The target is a cytoplasmic protein from Alicycliphilus denitrificans, possibly a single domain of it.

Target sequence: MEIAGCTAQRLRLLLEREMPFGKHRGTVIADLPANYLHWFAREGFPRGEIGQLLALMYEIDHNGLRELLAPLRA

The starting binder is a helical minibinder of 88 residues: MISEKDIEILEELIKKFEPVKEEDFSEFSEDIKEIVKEIEEYIEKALKAAEEGDEEEFKKIAELLVELIIILVLLVKREKKKAAKASQ

Co-folded model of the target and the binder:
């Protein structure tokens, strides 16, 4: 269950952090398009925190969970 | 009484949880079973908060449920990949 706490912190960061580079620079990670996330899944996620956030957001979107983030956006 | 919007949030969370709950947990790890138990307990607490009109408590529980259900779905997906590979 300790992993759940770390994942919870990253979930909230998805709603706060912005993409720091690329054609979607400045877009909140949780708002990134599915096809952009899929491109990273195919080509490889960057190392570091941004890569962890992109991978998490990809999995959320891939599993149809994107809309569940709404309670956290408030 | 809580708002219609709050009820809709809880209903959506339960809808995402139902497919996982319907799976046979005999092959799942104890970590997954524990998370399922926690989600069920917090759903009950959310319903109680809704009946009592405690919107602040309901919102806190809803946020926790979002986190737990996302974790559960991702863990179950991992376990299903392992089970499929092992079953040949």
């Amino acid at each position: 269950m300790e992993i759940a706490g770390c994942t919870a912190q990253r979930l909230r960061l998805l709603l706060e952090r912005e993409m720091p580079f690329g054609k979607h620079r400045g877009t909140v990670i949780a708002d990134l398009p599915a096809n952009y996330l899929h491109w990273f899944a195919r080509e490889g996620f960057p190392r570091g925190e941004i890569g962890q956030l992109l991978a998490l957001m990809y999995e959320i979107d891939h599993n149809g969970l994107r809309e569940l983030l709404a309670p956290l956006r408030a | 009484m809580i708002s219609e919007k709050d009820i809709e949030i809880l209903e959506e969370l339960i809808k995402k949880f139902e497919p996982v709950k319907e799976e046979d947990f005999s092959e799942f790890s104890e970590d997954i079973k524990e998370i399922v138990k926690e989600i069920e307990e917090y759903i009950e607490k959310a319903l109680k908060a809704a009946e009592e009109g405690d919107e602040e408590e309901f919102k806190k529980i809803a946020e926790l449920l979002v986190e737990l259900i996302i974790i559960l779905v991702l863990l179950v997906k991992r376990e299903k990949k392992k089970a499929a590979k092992a079953s040949q």

The site is largely helical, with a hydrophobic patch formed by target L11, I60, L65, L68, P71 and L72. Beside it lie charged R12 and E59 and a loop from A4 to T7. The binder meets it mainly with helices 1 and 3. All structures here are modeled, so read every binding effect as a prediction, not a measurement.

## Design 1: E23G, I69A, L75K

Relative to the start, E23G, I69A and L75K make a poorer predicted binder. Originally, binder I69 grazes target L68, while E23 and L75 make no lasting contact. The mutant cannot be placed reliably on the target, so its contacts offer no explanation.

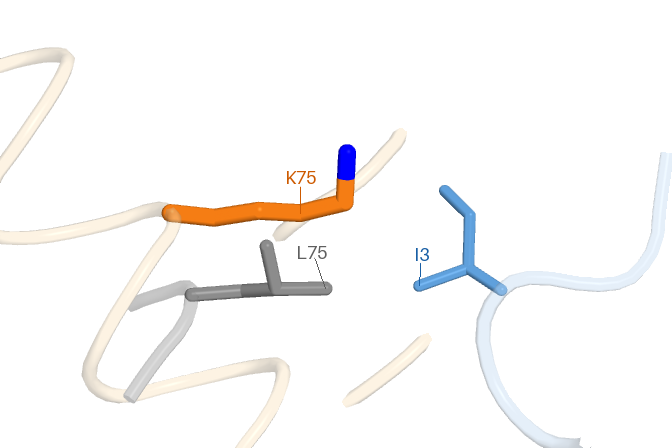
Binder L75K near target I3, with the old side chain gray, the new one orange and target residues blue. The close-ups each come from a single predicted structure, whose polar contacts are dashed; the text follows the consensus of the predictions, so the two can differ.

## Design 2: I9L, E38D, K77R

For the I9L, E38D and K77R variant, we'd expect binding on par with the start. Binder positions 9 and 38 keep their contacts with target P71 and M1, respectively. Arginine at 77 gives up lysine's salt bridge to target E59 and only brushes H62 and N63, suggesting that the bridge is dispensable.

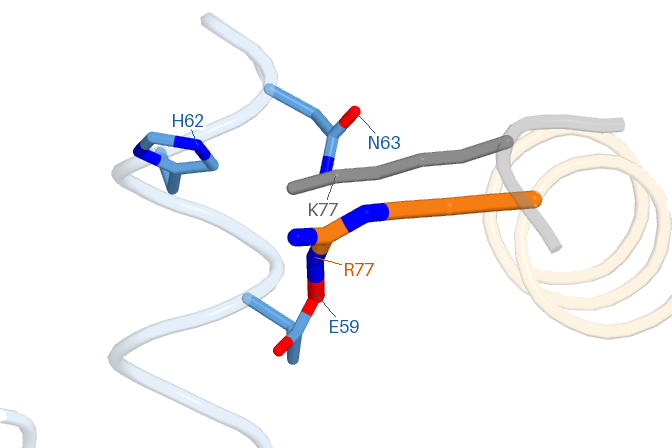
Binder K77R with target E59, H62 and N63.

## Design 3: E12H, A50L, V66A

With E12H, A50L and V66A, predicted affinity improves, and all three are kept. On helix 1, histidine at 12 retains the contact with target L68 and adds target E67, an acid that may suit it better than it suits glutamate. On helix 3, alanine at 66 stays against target P71 but lets go of L72. Binder position 50 is off the interface.

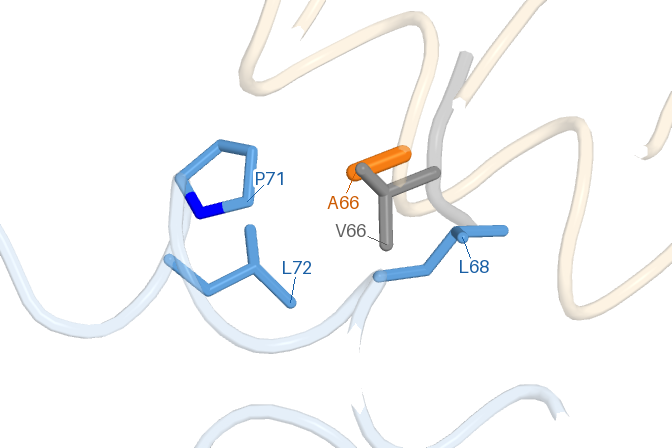
Binder V66A with target L68, P71 and L72.

## Design 4: A66E, I70V, V73T

Swap in A66E, I70V and V73T and the binder ends up much weaker in the model, with no dependable placement. In the best design so far, binder A66 rests on target P71, I70 on L11, I60, L65 and L68, and V73 on L65. Adding charge, shortening a side chain and introducing a hydroxyl could each disturb this nonpolar surface.

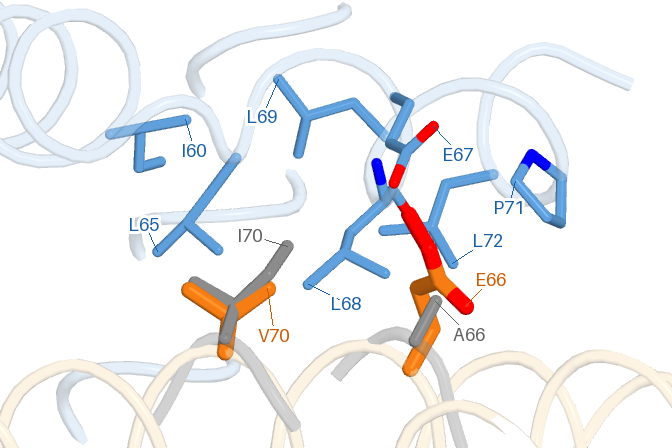
Binder I70V and A66E with target residues including I60, L65, L68 and P71.

## Design 5: E63K, L68N, L75K

Swapped into the best design so far, E63K, L68N and L75K boost predicted binding and are carried forward. Glutamate at 63 touches target L72, whereas lysine reaches P71 too, perhaps using its longer hydrocarbon stem. Binder positions 68 and 75 stay off the target. Nearby, binder I70 gains target L69, and I71 trades target A4 for C6.

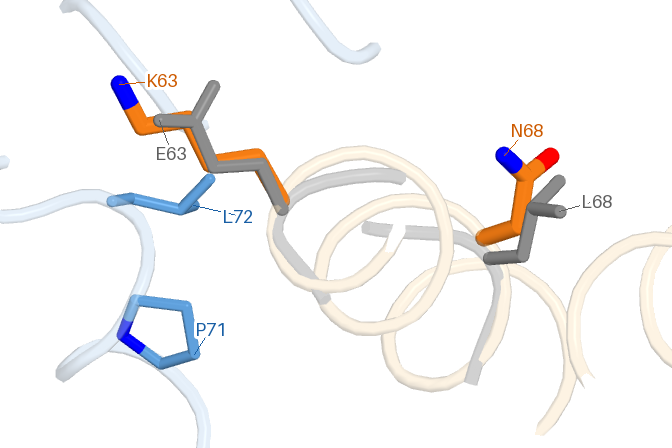
Binder E63K and L68N with target P71 and L72.

## Design 6: L13A, I69T, L72F

Relative to the best design so far, L13A, I69T and L72F make a better predicted binder, and all are adopted. Target L68 changes partners: binder position 13 withdraws to a glancing contact while T69 settles against it. Binder H12 takes over from K16 the hydrogen bond to the target G64 backbone, and binder F72 makes no lasting contact. The helices may seat better, though no single mutation can be credited.

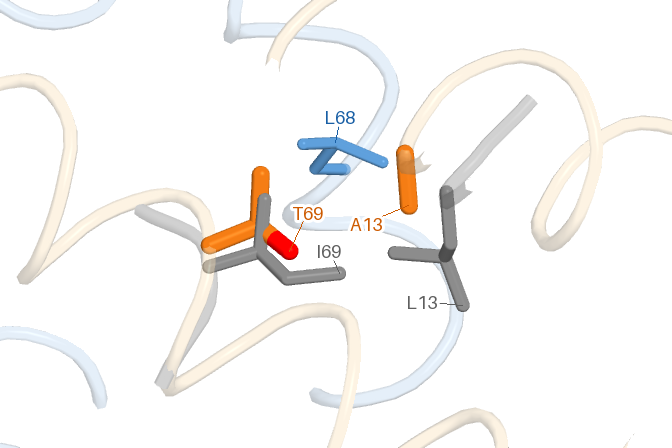
Binder L13A and I69T with target L68.

## Design 7: F17L

For the F17L variant, we'd expect weaker binding than for the best design so far. Neither side chain engages the target, yet binder H12 loses its hydrogen bond to target G64, and binder K16 slips off G64 and L65. The phenylalanine probably supports helix 1 from within the binder, holding its neighbors in position.

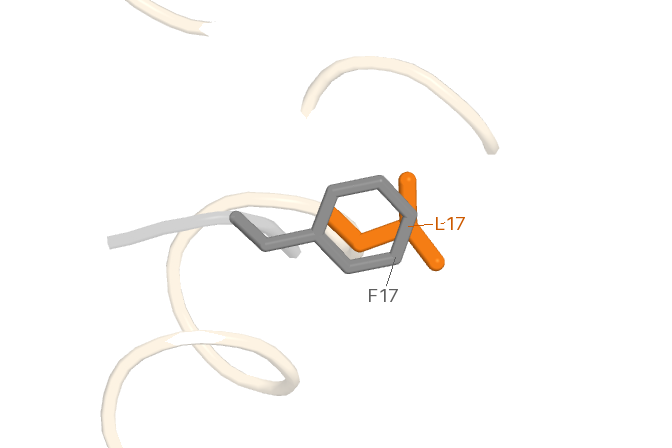
Binder F17L, with no target residue close enough to draw.

## Design 8: D31Q, A62E, V73A

With D31Q, A62E and V73A, predicted affinity declines. Glutamate at 62 makes fuller contact with target P71 than alanine does, but brings a charge to a nonpolar ring. Alanine at 73 still meets target L65, with less side chain to bury. Either could be costly, while binder position 31 is away from the interface.

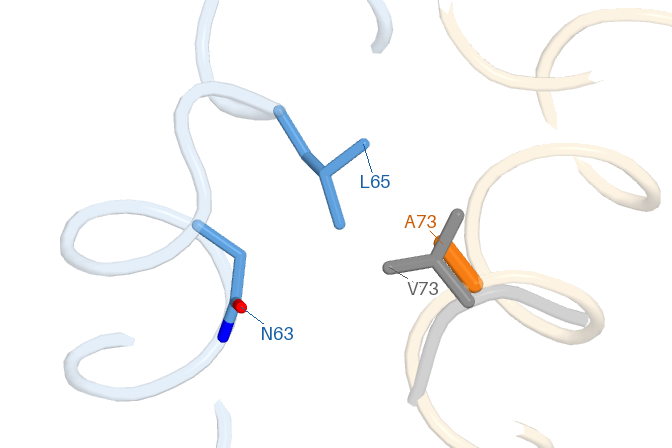
Binder V73A with target N63 and L65.

## Design 9: V73Y, L74N, K75F

Swap in V73Y, L74N and K75F and the binder is predicted to end up far weaker. Leucine at 74 lies against target C6, E59 and L65, whereas asparagine only skims T7 and L56. Tyrosine at 73 keeps target L65 and adds N63, and binder position 75 stays out of contact. Lost hydrophobic packing at 74 is a likely cause, though the bulky tyrosine may contribute.

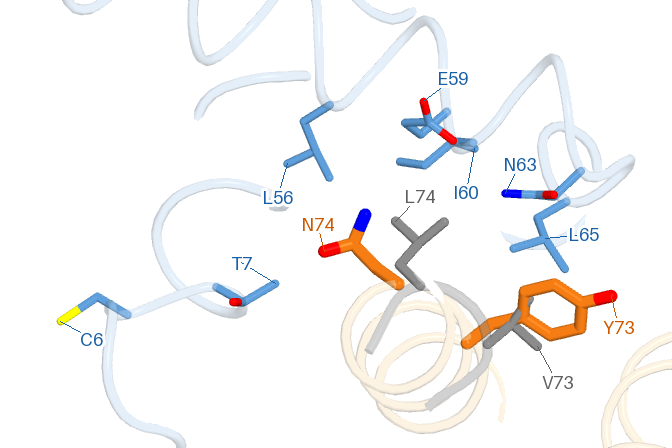
Binder L74N and V73Y with target residues including C6, E59, N63 and L65.

## Design 10: H12F, A66V, K85E

Swapped into the best design so far, H12F, A66V and K85E leave predicted binding about the same and are not kept. Phenylalanine at 12 retains target E67 and L68, but its ring cannot hydrogen bond to G64. Valine at 66 adds target L72 to L68 and P71, and binder position 85 is off the interface. The changes may be minor or may cancel.

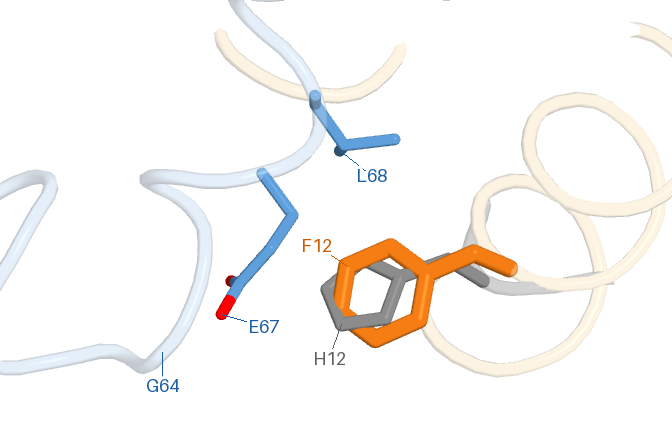
Binder H12F with target G64, E67 and L68.

## Design 11: A66Q, E67R, K77R

Relative to the best design so far, A66Q, E67R and K77R make a much poorer predicted binder. Binder E67 forms a salt bridge with target R12, so arginine there replaces attraction with like charges side by side. Glutamine at 66 keeps target P71 but loses L68, and arginine at 77 gains a hydrogen bond to target N63. Since K77R appears tolerated in design 2, suspicion falls on the repulsion and the larger, polar residue at 66.

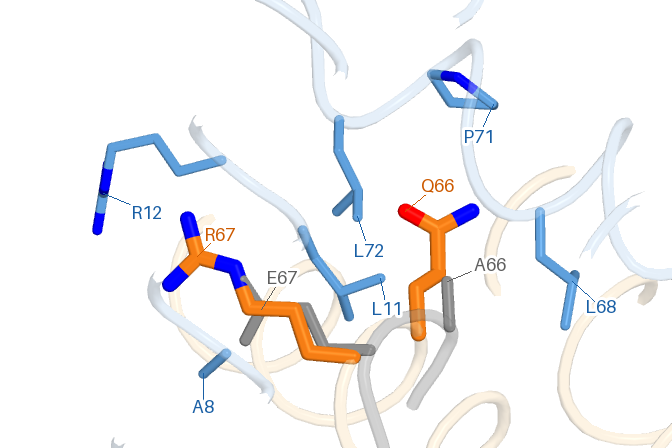
Binder E67R and A66Q with target residues including R12, L68 and P71.

## Design 12: K16H, A62L, L74A

For the K16H, A62L and L74A variant, we'd expect weaker binding than for the best design so far. Histidine at 16 keeps target G64 and L65 and adds a hydrogen bond to the G64 backbone. Leucine at 62 reaches target P71, while binder A66 loses it. Alanine at 74 retains target C6 but not E59 or L65, plausibly leaving a gap.

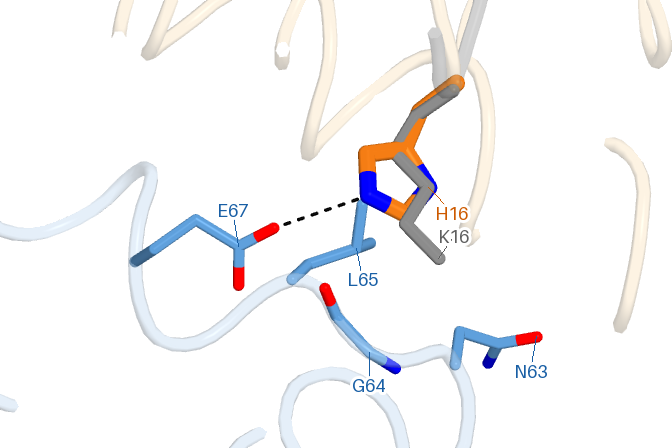
Binder K16H with target N63, G64, L65 and E67.

## Design 13: K16M, I70A, R78V

With K16M, I70A and R78V, predicted affinity declines sharply, and the binder shifts on the target. Isoleucine at 70 spans target L11, I60, L65, L68 and L69, but alanine reaches only L68. Methionine at 16 leaves target G64 and L65 for E67 and L68, and valine at 78 loses arginine's hydrogen bond to the target A4 backbone. Emptying the hydrophobic center seems the likeliest cause.

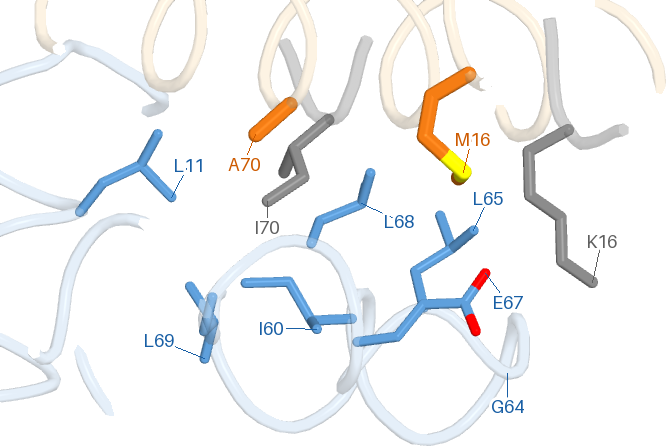
Binder I70A and K16M with target residues including L11, I60, L65 and L68.

## Design 14: A62L

Swap in A62L alone and the binder ends up stronger in the model, so the mutation is kept. Alanine scarcely reaches target P71, while leucine lies against its ring, presumably burying more nonpolar surface without the charge that glutamate brings. This points to K16H, L74A or both as the trouble in design 12.

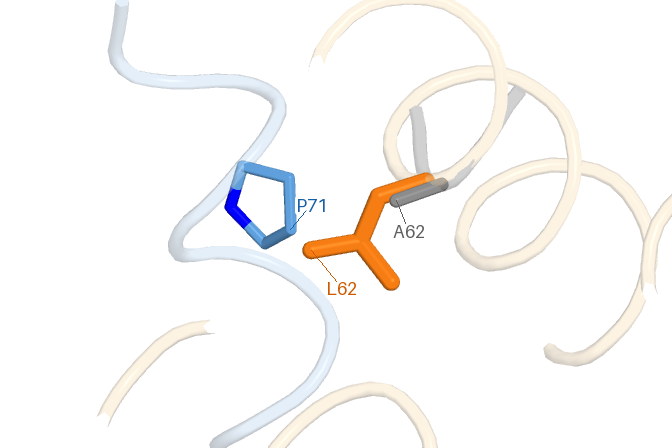
Binder A62L with target P71.

## Design 15: A66V, I71V, L74H

Swapped into the best design so far, A66V, I71V and L74H severely impair predicted binding. Histidine at 74 hydrogen bonds to target E59 but gives up leucine's packing against C6, E59, N63 and L65. Valine at 71 keeps target T7 and adds I3, and valine at 66 adds target L72. With A66V apparently tolerated in design 10, the likeliest reading is that a polar bond cannot replace leucine's fit, although I71V is not cleared.

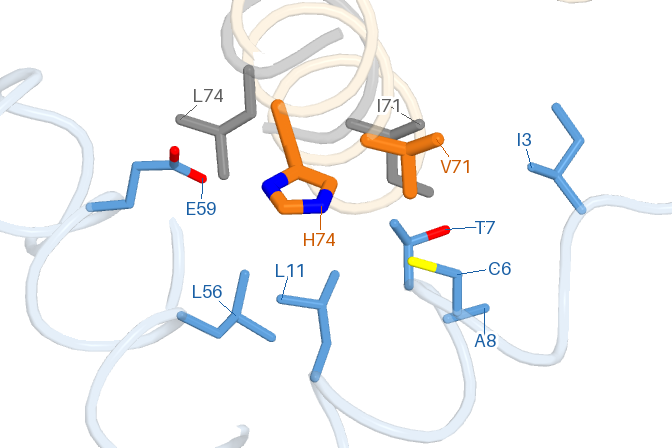
Binder L74H and I71V with target residues including I3, C6, T7 and E59.

## Design 16: E23G, R78G, S87A

Relative to the best design so far, E23G, R78G and S87A make an equivalent predicted binder and are not adopted. Glycine at 78 loses the hydrogen bond to the target A4 backbone, while binder K77 regains its salt bridge to target E59. Binder positions 23 and 87 remain off the target. With E23G and L75K each now seen in a design that holds up, I69A becomes the main suspect in design 1.

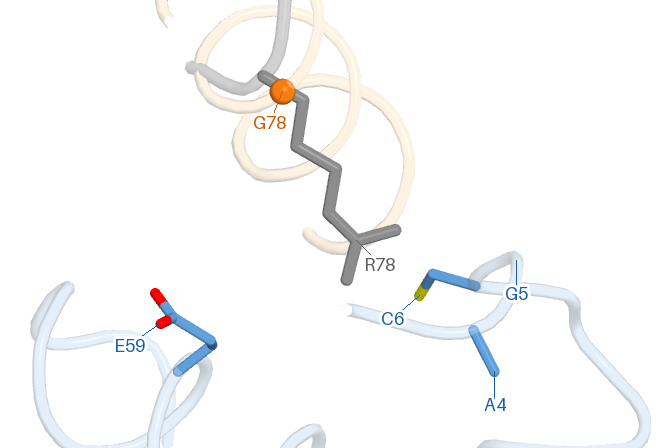
Binder R78G with target A4, G5, C6 and E59.

## Design 17: I9A, K16Y, L74F

For the I9A, K16Y and L74F variant, we'd expect far weaker binding than for the best design so far. Alanine at 9 still meets target P71. Tyrosine at 16 keeps target L65 but loses G64 and lysine's hydrogen bond to the N63 backbone. Phenylalanine at 74 trades target N63 and L65 for I60, and binder I70 comes away from target L65 and L69. The aromatic rings may be too bulky to let the helices seat closely.

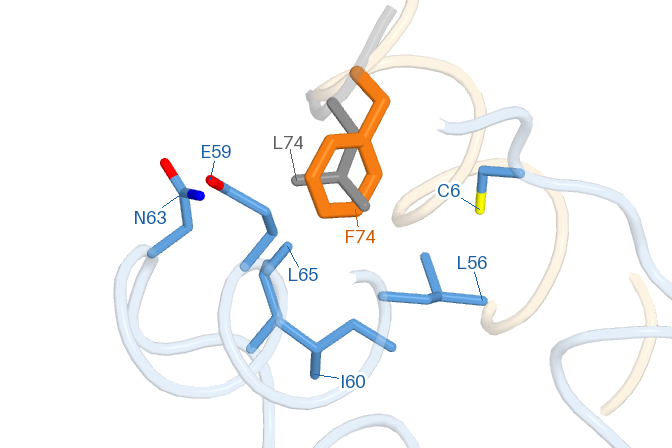
Binder L74F with target residues including C6, E59, I60 and L65.

## Design 18: F25Q, R78G, S87A

With F25Q, R78G and S87A, predicted affinity holds steady, and the best design so far stands. Binder positions 25, in a loop, and 87 make no lasting target contact. Position 78 again loses its bond to target A4, this time without a new salt bridge, suggesting that the bond contributes little.

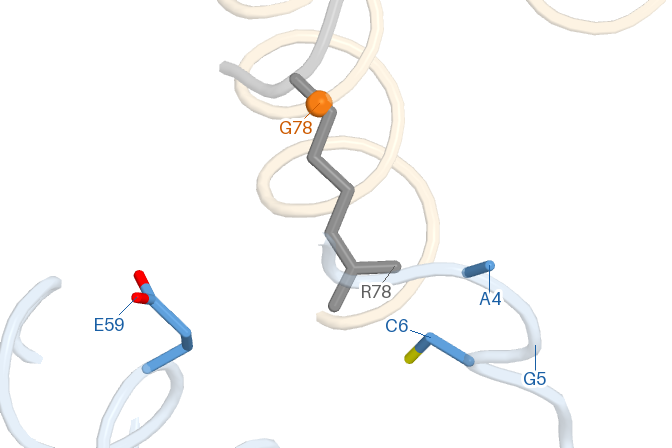
Binder R78G beside target A4, G5, C6 and E59.

## The final design

Design 14 is the overall best, with a confidently modeled interface and far better predicted binding than the start. It carries E12H, L13A, A50L, A62L, E63K, V66A, L68N, I69T, L72F and L75K.

Final sequence: MISEKDIEILEHAIKKFEPVKEEDFSEFSEDIKEIVKEIEEYIEKALKALEEGDEEEFKKILKLLAENTIIFVLKVKREKKKAAKASQ

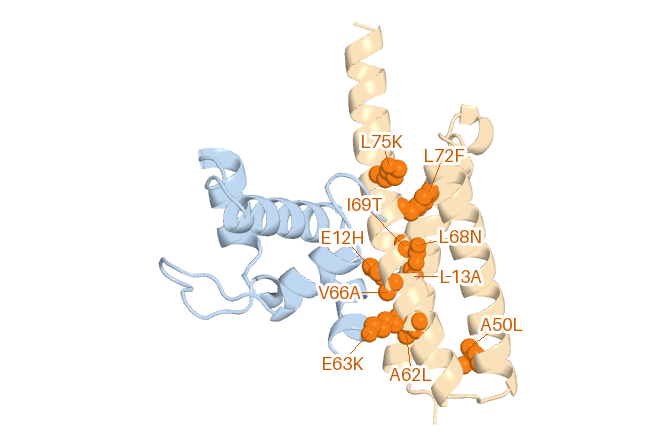
The final complex, with the target pale blue, the binder pale orange and side chains that differ from the start as orange spheres.

The predictions favor a close hydrophobic fit along binder helix 3: I70 among target L11, I60, L65, L68 and L69, V73 against target L65, and L74 beside target C6, E59 and L65. Every design that changes these three binder residues fares worse, though always with other mutations present. Around target P71, the models favor binder L62, the only gain isolated to one mutation, and a small nonpolar residue at 66. They also accommodate K63 against target L72 and T69 against target L68.

On helix 1, the models favor keeping K16 near target G64 and L65, with F17 as support. Position 12 appears to accept histidine or phenylalanine against target E67 and L68. The polar contacts of binder K77 and R78 look optional.

The predictions argue against shrinking binder I70, putting smaller, polar or aromatic residues at 73 or 74, or placing a long polar side chain at 66. They also disfavor positive charge at binder position 67, near target R12, even though the final model no longer shows the original salt bridge.